# Shaping a nanobody against a fungal lipid transfer protein

The target is a phosphatidylglycerol/phosphatidylinositol transfer protein from the fungus Coniophora puteana. The site combines several strands, their neighbouring loops and the C-terminal tail of the chain shown.

Target sequence: MQFSLVAVALFVASAMSQAINISSPPSGQTVLAGEKLDVEVTRQNSLTPSEEVAIVIGVSSCTDENSCPNPSQAIQHVLYNGKYEAPHQNITVTLPSSLNGGHAVLSVTHFSLVGAGYTPTTQIAQEPLYVGISASGPGN

The binder is a 114-residue nanobody that starts as: QVQLQESGGGLVQAGGSLRLSCAASGSTFGIVAGGWYRQAPGKQREFVAISTKYSDLYAGSVKGRFTISRDNAKNTVYLQMNSLEPEDTAVYYCNVNIAGQQYWGQGTQVTVSA

Here is the predicted structure of the unmutated complex.
Amino acid sequence: MQFSLVAVALFVASAMSQAINISSPPSGQTVLAGEKLDVEVTRQNSLTPSEEVAIVIGVSSCTDENSCPNPSQAIQHVLYNGKYEAPHQNITVTLPSSLNGGHAVLSVTHFSLVGAGYTPTTQIAQEPLYVGISASGPGN
Amino acid sequence: QVQLQESGGGLVQAGGSLRLSCAASGSTFGIVAGGWYRQAPGKQREFVAISTKYSDLYAGSVKGRFTISRDNAKNTVYLQMNSLEPEDTAVYYCNVNIAGQQYWGQGTQVTVSA
Repeated sequence: MQFSLVAVALFVASAMSQAINISSPPSGQTVLAGEKLDVEVTRQNSLTPSEEVAIVIGVSSCTDENSCPNPSQAIQHVLYNGKYEAPHQNITVTLPSSLNGGHAVLSVTHFSLVGAGYTPTTQIAQEPLYVGISASGPGN
Repeated sequence: QVQLQESGGGLVQAGGSLRLSCAASGSTFGIVAGGWYRQAPGKQREFVAISTKYSDLYAGSVKGRFTISRDNAKNTVYLQMNSLEPEDTAVYYCNVNIAGQQYWGQGTQVTVSA
């Protein structure tokens, strides 16, 4: 009695990661209104080809640590918009001097065309920041 | 109502040390962030340091010489100033965030003689 082992190739549908991450600043970084901030945007390698179109770096003030605007619904300040130079780019942005002190969310909205079909793909990376107030005089 | 009490300023020779304190009273909420700003005569106010539960940030001119800290049980922010230079002469203002609101102290004079 001869048993033939048929190797069944199980392919697991892995999520193809065209995702970008904010690798700097670290989550929760204290930053200052009106000052420069270096934002490092990193994309993981993928077997699926993609065409990079754009990123938008934004910052929005939060009411408190747990009450931040969703970046897919609102970006209060656009700090950068331009082509993403994959797979790694450092971008120096300037935080508005009018940015409210307190908790904030830093976001990177990434638009690319994925695969042979040029599928439009939007992905958002985000992380919390704390914004120190501007030095320009007393607050309330 | 929130009140801030600053202390620890004074006259010191170059190379000396001072420790500033800023105690908050009149609130049941704790300090979310505490910081220090300074203003020398004839100059604009400038940032010195800020501390949150996640990170601290220092002005380049004071980094390595000044250390900010907080005592949450006392609702107090501290600034340890070492290796003081005449250029550190200024009025130092405490700024705190309590429950999303910013508060300023009255200022304390620091004078560093050559």

Every structure and outcome here is a computational prediction, and none comes from an experiment. Numbering runs sequentially along each chain, without an antibody scheme. Target residues are always identified as such, and all others are the binder's. Each round edits the current lead, the best design so far.

## CDR2 and the target's strands

What happens with Leu57→Ser, when this CDR2 leucine lies against the target's Thr30, Val31 and Leu32? Predicted binding is far weaker, so the starting design remains the current lead. The variant has no reliable pose, but a small polar serine probably cannot cover the strand as leucine's hydrocarbon does.

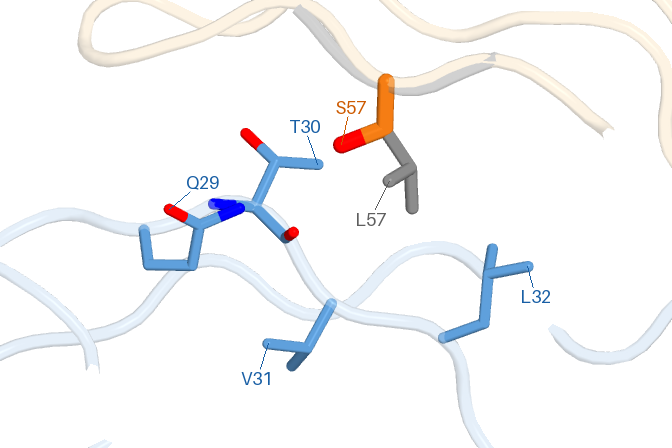
Leu57→Ser on the lead's pose, with the old side chain gray, the new one orange and the target's Thr30, Val31 and Leu32 blue. These views use one predicted model apiece and draw its polar contacts as dashes; the text follows the consensus of the predictions, so the two can differ.

How about Asn97→Ser with Tyr103→Phe, both in CDR3? Asn97 hydrogen-bonds to the target's Tyr130, while Tyr103 has no lasting partner. Computed binding goes down. Ser97 keeps the hydrogen bond and Phe103 stays unengaged. Elsewhere, Thr52 gains packing against the target's Thr30, but Ile50 loses its contact with the target's Tyr130, which may be the cost.

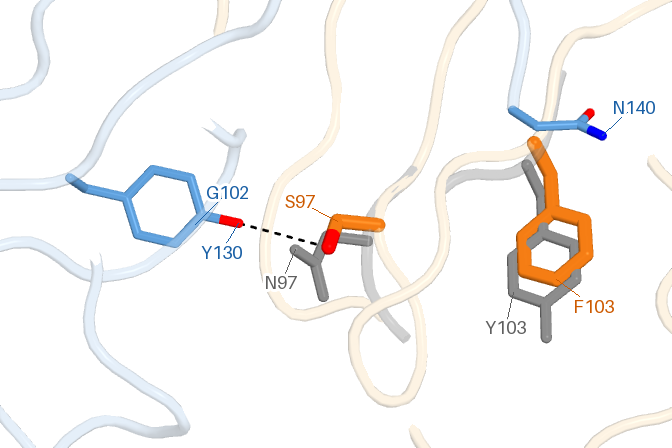
Asn97→Ser and Tyr103→Phe, with the target's Gly102, Tyr130 and Asn140.

What does Tyr54→Trp do in CDR2, where tyrosine rests on the target's Gly28 and hydrogen-bonds to its Glu65? The edit is predicted to weaken binding. The larger ring touches the target's Gly28, Glu65 and His103, but the hydrogen bond is gone. In this setting, extra surface apparently does not repay the loss of a hydroxyl paired with a carboxylate.

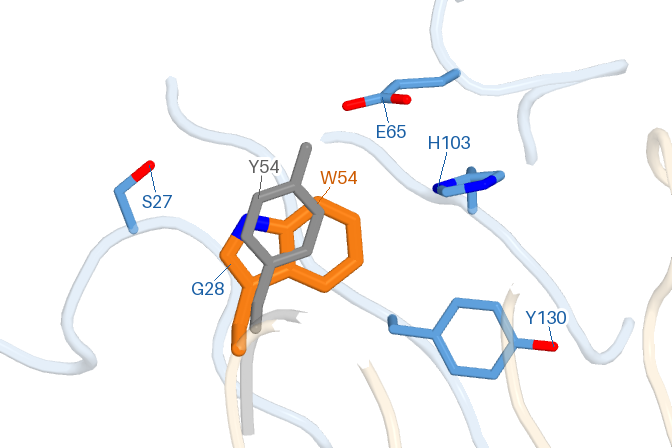
Tyr54→Trp, with the target's Gly28, Glu65 and His103.

And Ser55→Asn together with Tyr103→Gly? Ser55, in CDR2, uses both backbone and side chain to hydrogen-bond with the target's Thr30, whereas Tyr103 makes no steady contact. This variant is a much poorer predicted binder, with no dependable placement. Asparagine may be too long for serine's bonding geometry, or glycine may loosen CDR3, and the pair cannot tell us which.

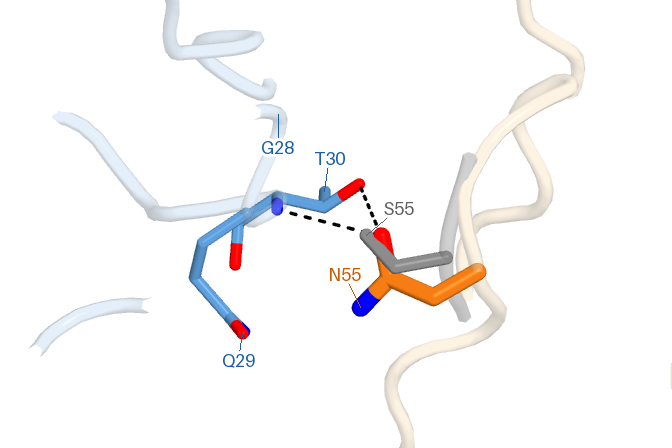
Ser55→Asn, with the target's Gly28, Gln29 and Thr30.

Where do Val32→Leu and Tyr54→Val take us? Val32, in CDR1, sits against the target's His103 and Tyr130, and Tyr54 spans the target's Gly28 and Glu65. Computed binding goes down sharply. Leu32 only grazes the target's His103 and leaves its Tyr130, while Val54 retains just the target's Gly28. Both positions give up contacts, so either could be responsible.

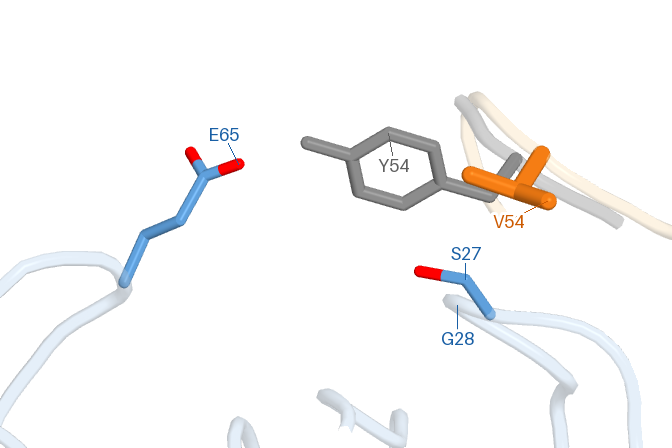
Tyr54→Val, with the target's Ser27, Gly28 and Glu65.

What if Ile50→Phe accompanies Ser55→Gln? Ile50, in CDR2, lies across the target's Thr30 and Tyr130, and Ser55 bonds to that same threonine. The pair is predicted to weaken binding greatly, and no trustworthy pose emerges. Two larger side chains around one target residue may simply crowd it.

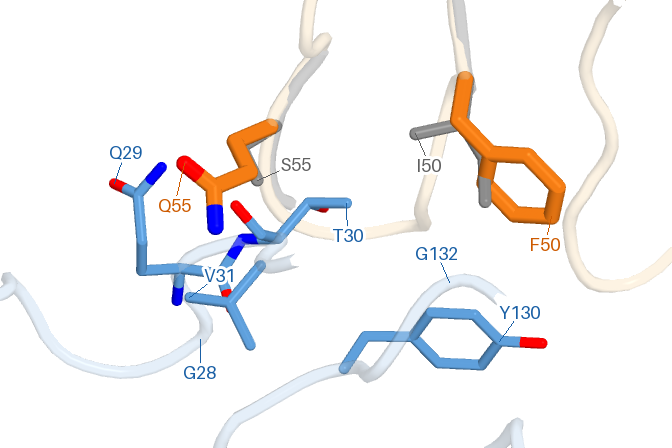
Ile50→Phe and Ser55→Gln on the lead's pose, with the target's Thr30, Val31 and Tyr130.

How does Leu57→Ile fare, putting an isomer where leucine meets the target's Thr30, Val31 and Leu32? Predicted binding is much weaker, and the binder cannot be placed with confidence. Isoleucine is similarly hydrophobic but branches closer to the backbone, which suggests that this position depends on shape as well as on oiliness.

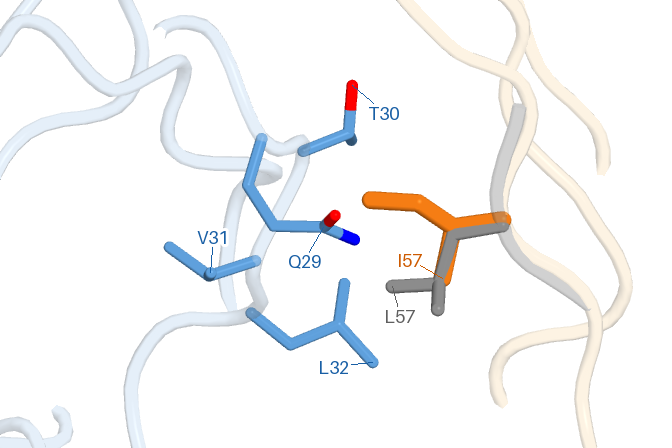
Leu57→Ile on the lead's pose, with the target's Thr30, Val31 and Leu32.

## Around the target's Tyr130 and Thr30

What follows from Asn97→Leu, which puts a hydrocarbon of similar size in place of the amide bonded to the target's Tyr130? The result is a far poorer predicted binder. It adopts a different pose, with Leu97 against the target's Phe111. Leucine's side chain cannot hydrogen-bond, and it may favor a more hydrophobic patch instead.

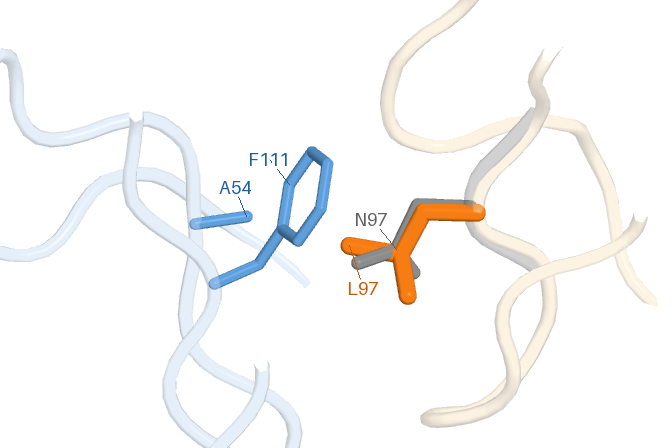
Asn97→Leu, with the lead overlaid on the variant's pose beside the target's Ala54 and Phe111.

Suppose two side chains shrink, through Ser55→Gly and Leu57→Val: what then? Serine bonds to the target's Thr30, and leucine covers the target's strand from Thr30 to Leu32. Computed binding falls steeply, leaving no convincing pose. The missing hydroxyl, a more flexible backbone and valine's shorter reach could each contribute.

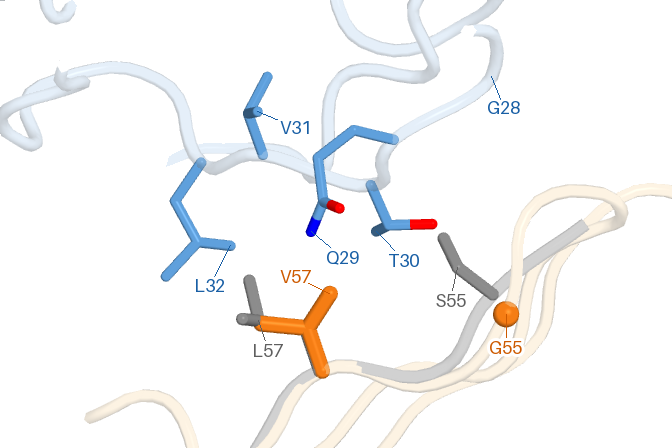
Ser55→Gly and Leu57→Val on the lead's pose, with the target's Gly28 through Leu32.

What does Tyr103→Phe do alone, given that this tyrosine has no steady hold on the target? Predicted binding is about the same, and the edit is not kept. Phe103 finds no partner either, so the hydroxyl seems dispensable. This points to Asn97→Ser as the likely source of the earlier paired loss, even though serine keeps a hydrogen bond.

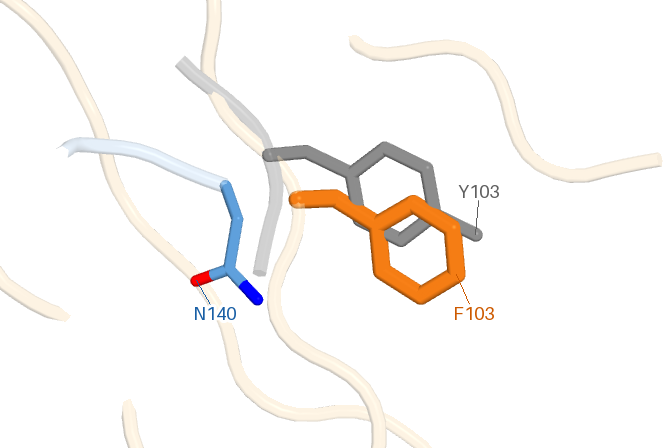
Tyr103→Phe, with the target's Asn140.

How do Leu57→Thr and Asn97→Gln work out together? Leucine contacts the target's Thr30, Val31 and Leu32, and asparagine bonds to its Tyr130. These edits are predicted to weaken binding severely. With no reliable pose, we can only infer that threonine offers too little hydrophobic surface, or that glutamine carries its amide too far.

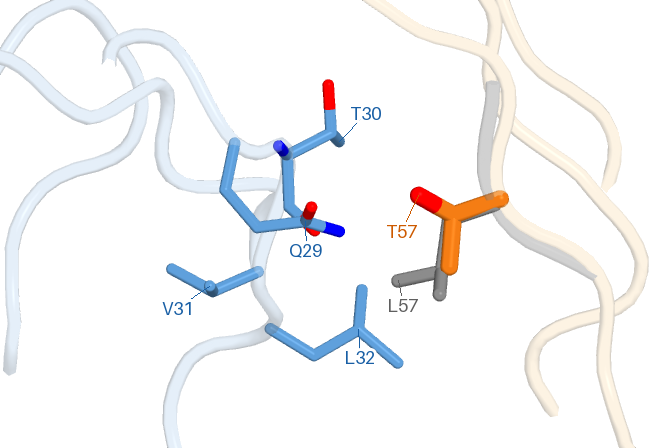
Leu57→Thr on the lead's pose, with the target's Thr30, Val31 and Leu32.

What about two rings, Ser55→His and Leu57→Phe, replacing residues that bond and pack along the target's Thr30 to Leu32? Predicted binding is weaker. The binder takes another pose, in which His55 has no regular partner and Phe57 meets the target's Glu51, Leu113 and Tyr118. The rings may fit the original strand poorly, with the new packing offering partial compensation.

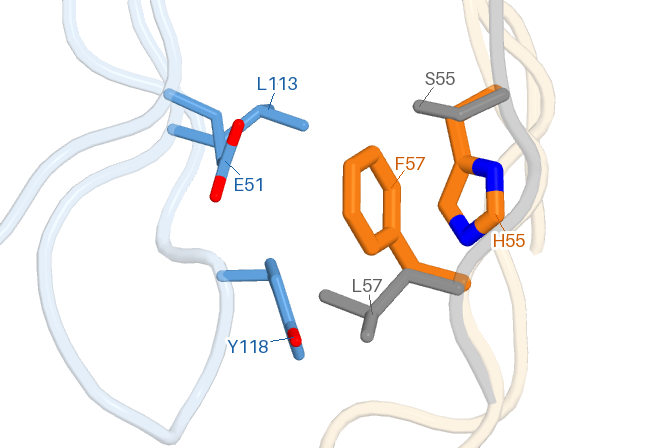
Ser55→His and Leu57→Phe, with the lead overlaid on the variant's pose beside the target's Glu51, Leu113 and Tyr118.

What comes of removing a methyl group with Thr52→Ser? This CDR2 threonine hydrogen-bonds to the target's Thr30 and leans on its Tyr130. Computed binding goes up, and the variant becomes the current lead. Ser52 keeps both interactions, and framework Trp104 gains contact with the target's Asn140. The local contacts do not explain the gain, though less bulk may let the binder settle more comfortably.

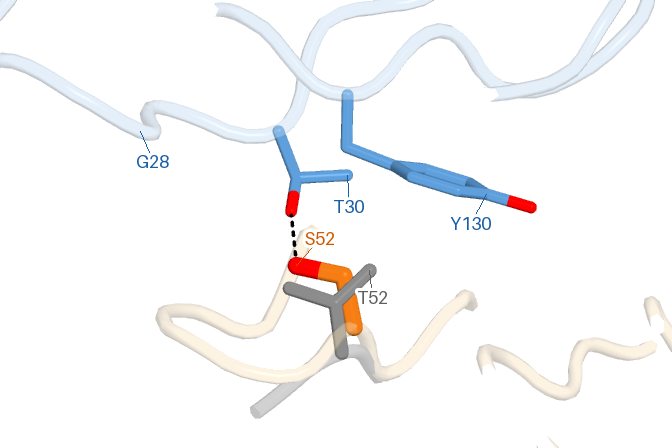
Thr52→Ser, with the target's Gly28, Thr30 and Tyr130.

## Around the target's His103 and Gly101

With Ser52 in place, what do Ala33→Gly and Tyr54→Trp bring? Ala33, in CDR1, touches the target's Tyr130, while Tyr54 meets the target's Gly28 and bonds to its Glu65. The pair is predicted to strengthen binding, and both edits join the current lead.

The Gly33 backbone now hydrogen-bonds to the target's Tyr130, which loses its bond to Asn97. Trp54 spreads over the target's Gly28, Glu65, His103 and Pro128. Ile50 also reaches the target's Gly132, and Gln102 packs and bonds at the target's Gly101. Since tryptophan alone lowers predicted binding in the starting design, its value probably depends on its surroundings. Smaller residues at 33 and 52 may allow a closer approach, although no round isolates the glycine.

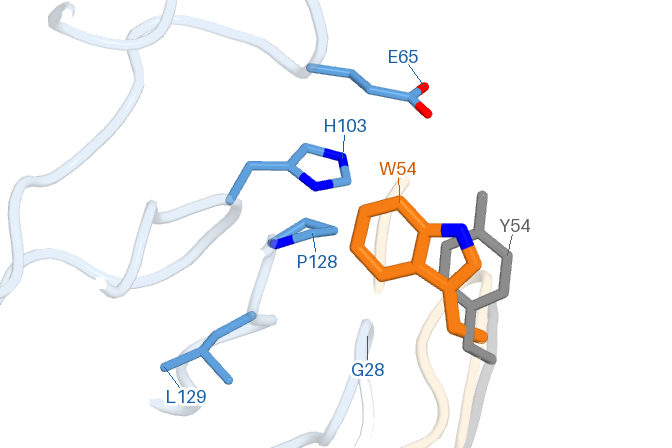
Tyr54→Trp, with the target's Gly28, Glu65, His103 and Pro128.

What if the aromatic bulk changes places, through Ser52→Phe and Trp54→Asn? Ser52 engages the target's Thr30 and Tyr130, and Trp54 covers the target's Gly28, Glu65, His103 and Pro128. This is a poorer predicted binder than the current lead. Phe52 lies against the target's His103 and Tyr130 without serine's hydrogen bond, and Asn54 has no stable contact.

Trp104 gains a bond to the backbone of the target's Pro138. However, Ile50 leaves the target's Gly132, Leu57 leaves the target's Leu32, and Ser55 loses a bond to the target's Gly28 backbone. Much of CDR2 appears to sit less snugly.

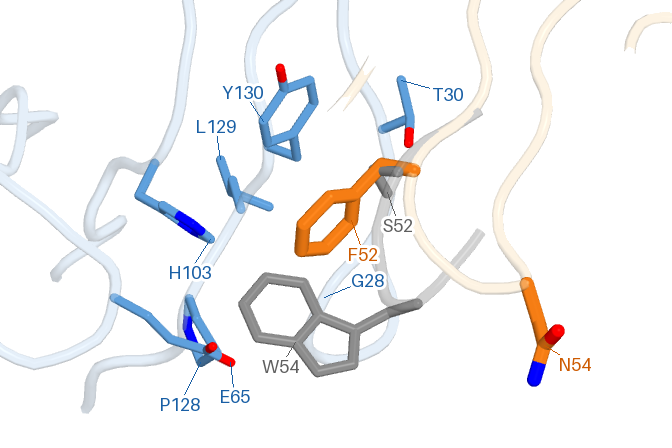
Ser52→Phe and Trp54→Asn, with the target's Thr30, Glu65, His103 and Tyr130.

How does the lead respond to Ser52→Leu with Asn97→Met? Ser52 bonds to the target's Thr30 and touches its Tyr130, while Asn97 now bonds to the backbone of the target's Gly101. Computed binding drops a long way. In a changed pose, both new residues touch the target's Val53, and Met97 also meets the target's Phe111 and Pro120. As with Asn97→Leu, trading polar groups for hydrophobic ones may favor another patch.

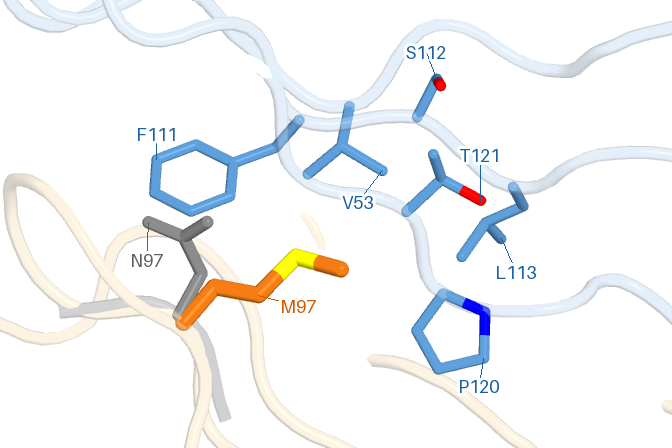
Asn97→Met, with the lead overlaid on the variant's pose beside the target's Val53, Phe111 and Pro120.

What should we expect from Asp56→Ile and Gln102→Val? Asp56, in CDR2, only brushes the target's Thr30. Gln102, in CDR3, rests against the target's Gly101 and Ile133 and bonds to that glycine's backbone. Predicted binding is far weaker, and the current lead stands.

Ile56 remains marginal, and Val102 keeps only the target's Ile133. Gly33 loses its bond to the target's Tyr130, while Tyr37 and Asn95 stop packing against the target's Ile133. Losing glutamine's reach and amide is a plausible cause, but the edit at 56 may share the blame.

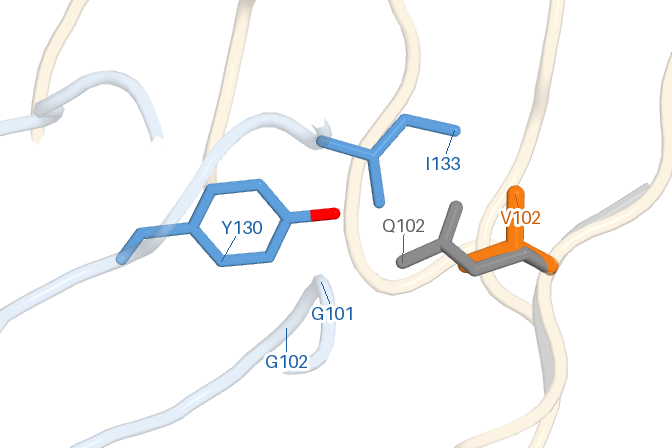
Gln102→Val, with the target's Gly101, Tyr130 and Ile133.

## The whole interface

The best design carries Ala33→Gly, Thr52→Ser and Tyr54→Trp. It is a far better predicted binder than the start, and its interface is modelled with confidence.

Its sequence is: QVQLQESGGGLVQAGGSLRLSCAASGSTFGIVGGGWYRQAPGKQREFVAISSKWSDLYAGSVKGRFTISRDNAKNTVYLQMNSLEPEDTAVYYCNVNIAGQQYWGQGTQVTVSA

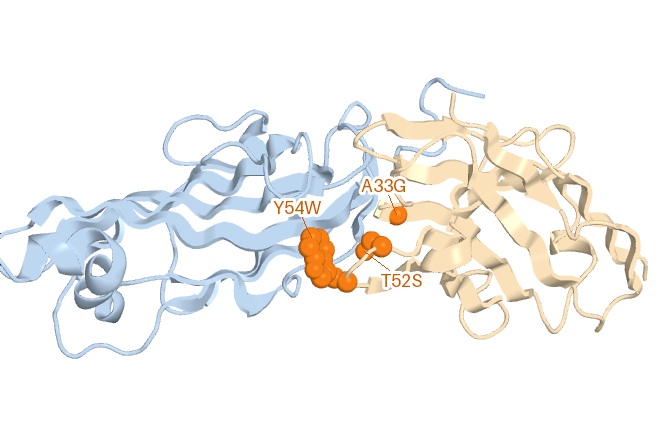
The final complex, with the target pale blue, the binder pale orange and the side chains that differ from the start as orange spheres.

So what does this target want? Along the target's Thr30 to Leu32, the predictions favor small hydrogen-bonding serines at binder positions 52 and 55, flanked by hydrophobic Ile50 and Leu57. At the target's Tyr130 and His103, they favor the combination of Gly33, bonding through its backbone, and the broad ring of Trp54, with compact Val32 alongside. Asn97 and Gln102 supply amides for the backbone of the target's Gly101.

Other modelled contacts go untested by any edit. Lys53 forms a salt bridge with the target's Glu65, Phe47 covers the target's Leu32, and framework Tyr37, Arg45, Tyr93 and Trp104 hold the target's tail from Ile133 to Asn140.

The predictions argue against replacing Leu57, even with its isomer, and against a hydrophobic residue at 97. On the less direct evidence of paired edits, they also disfavor extra bulk at 50, 52 or 55, a small residue at 54, and the loss of the amide at 102.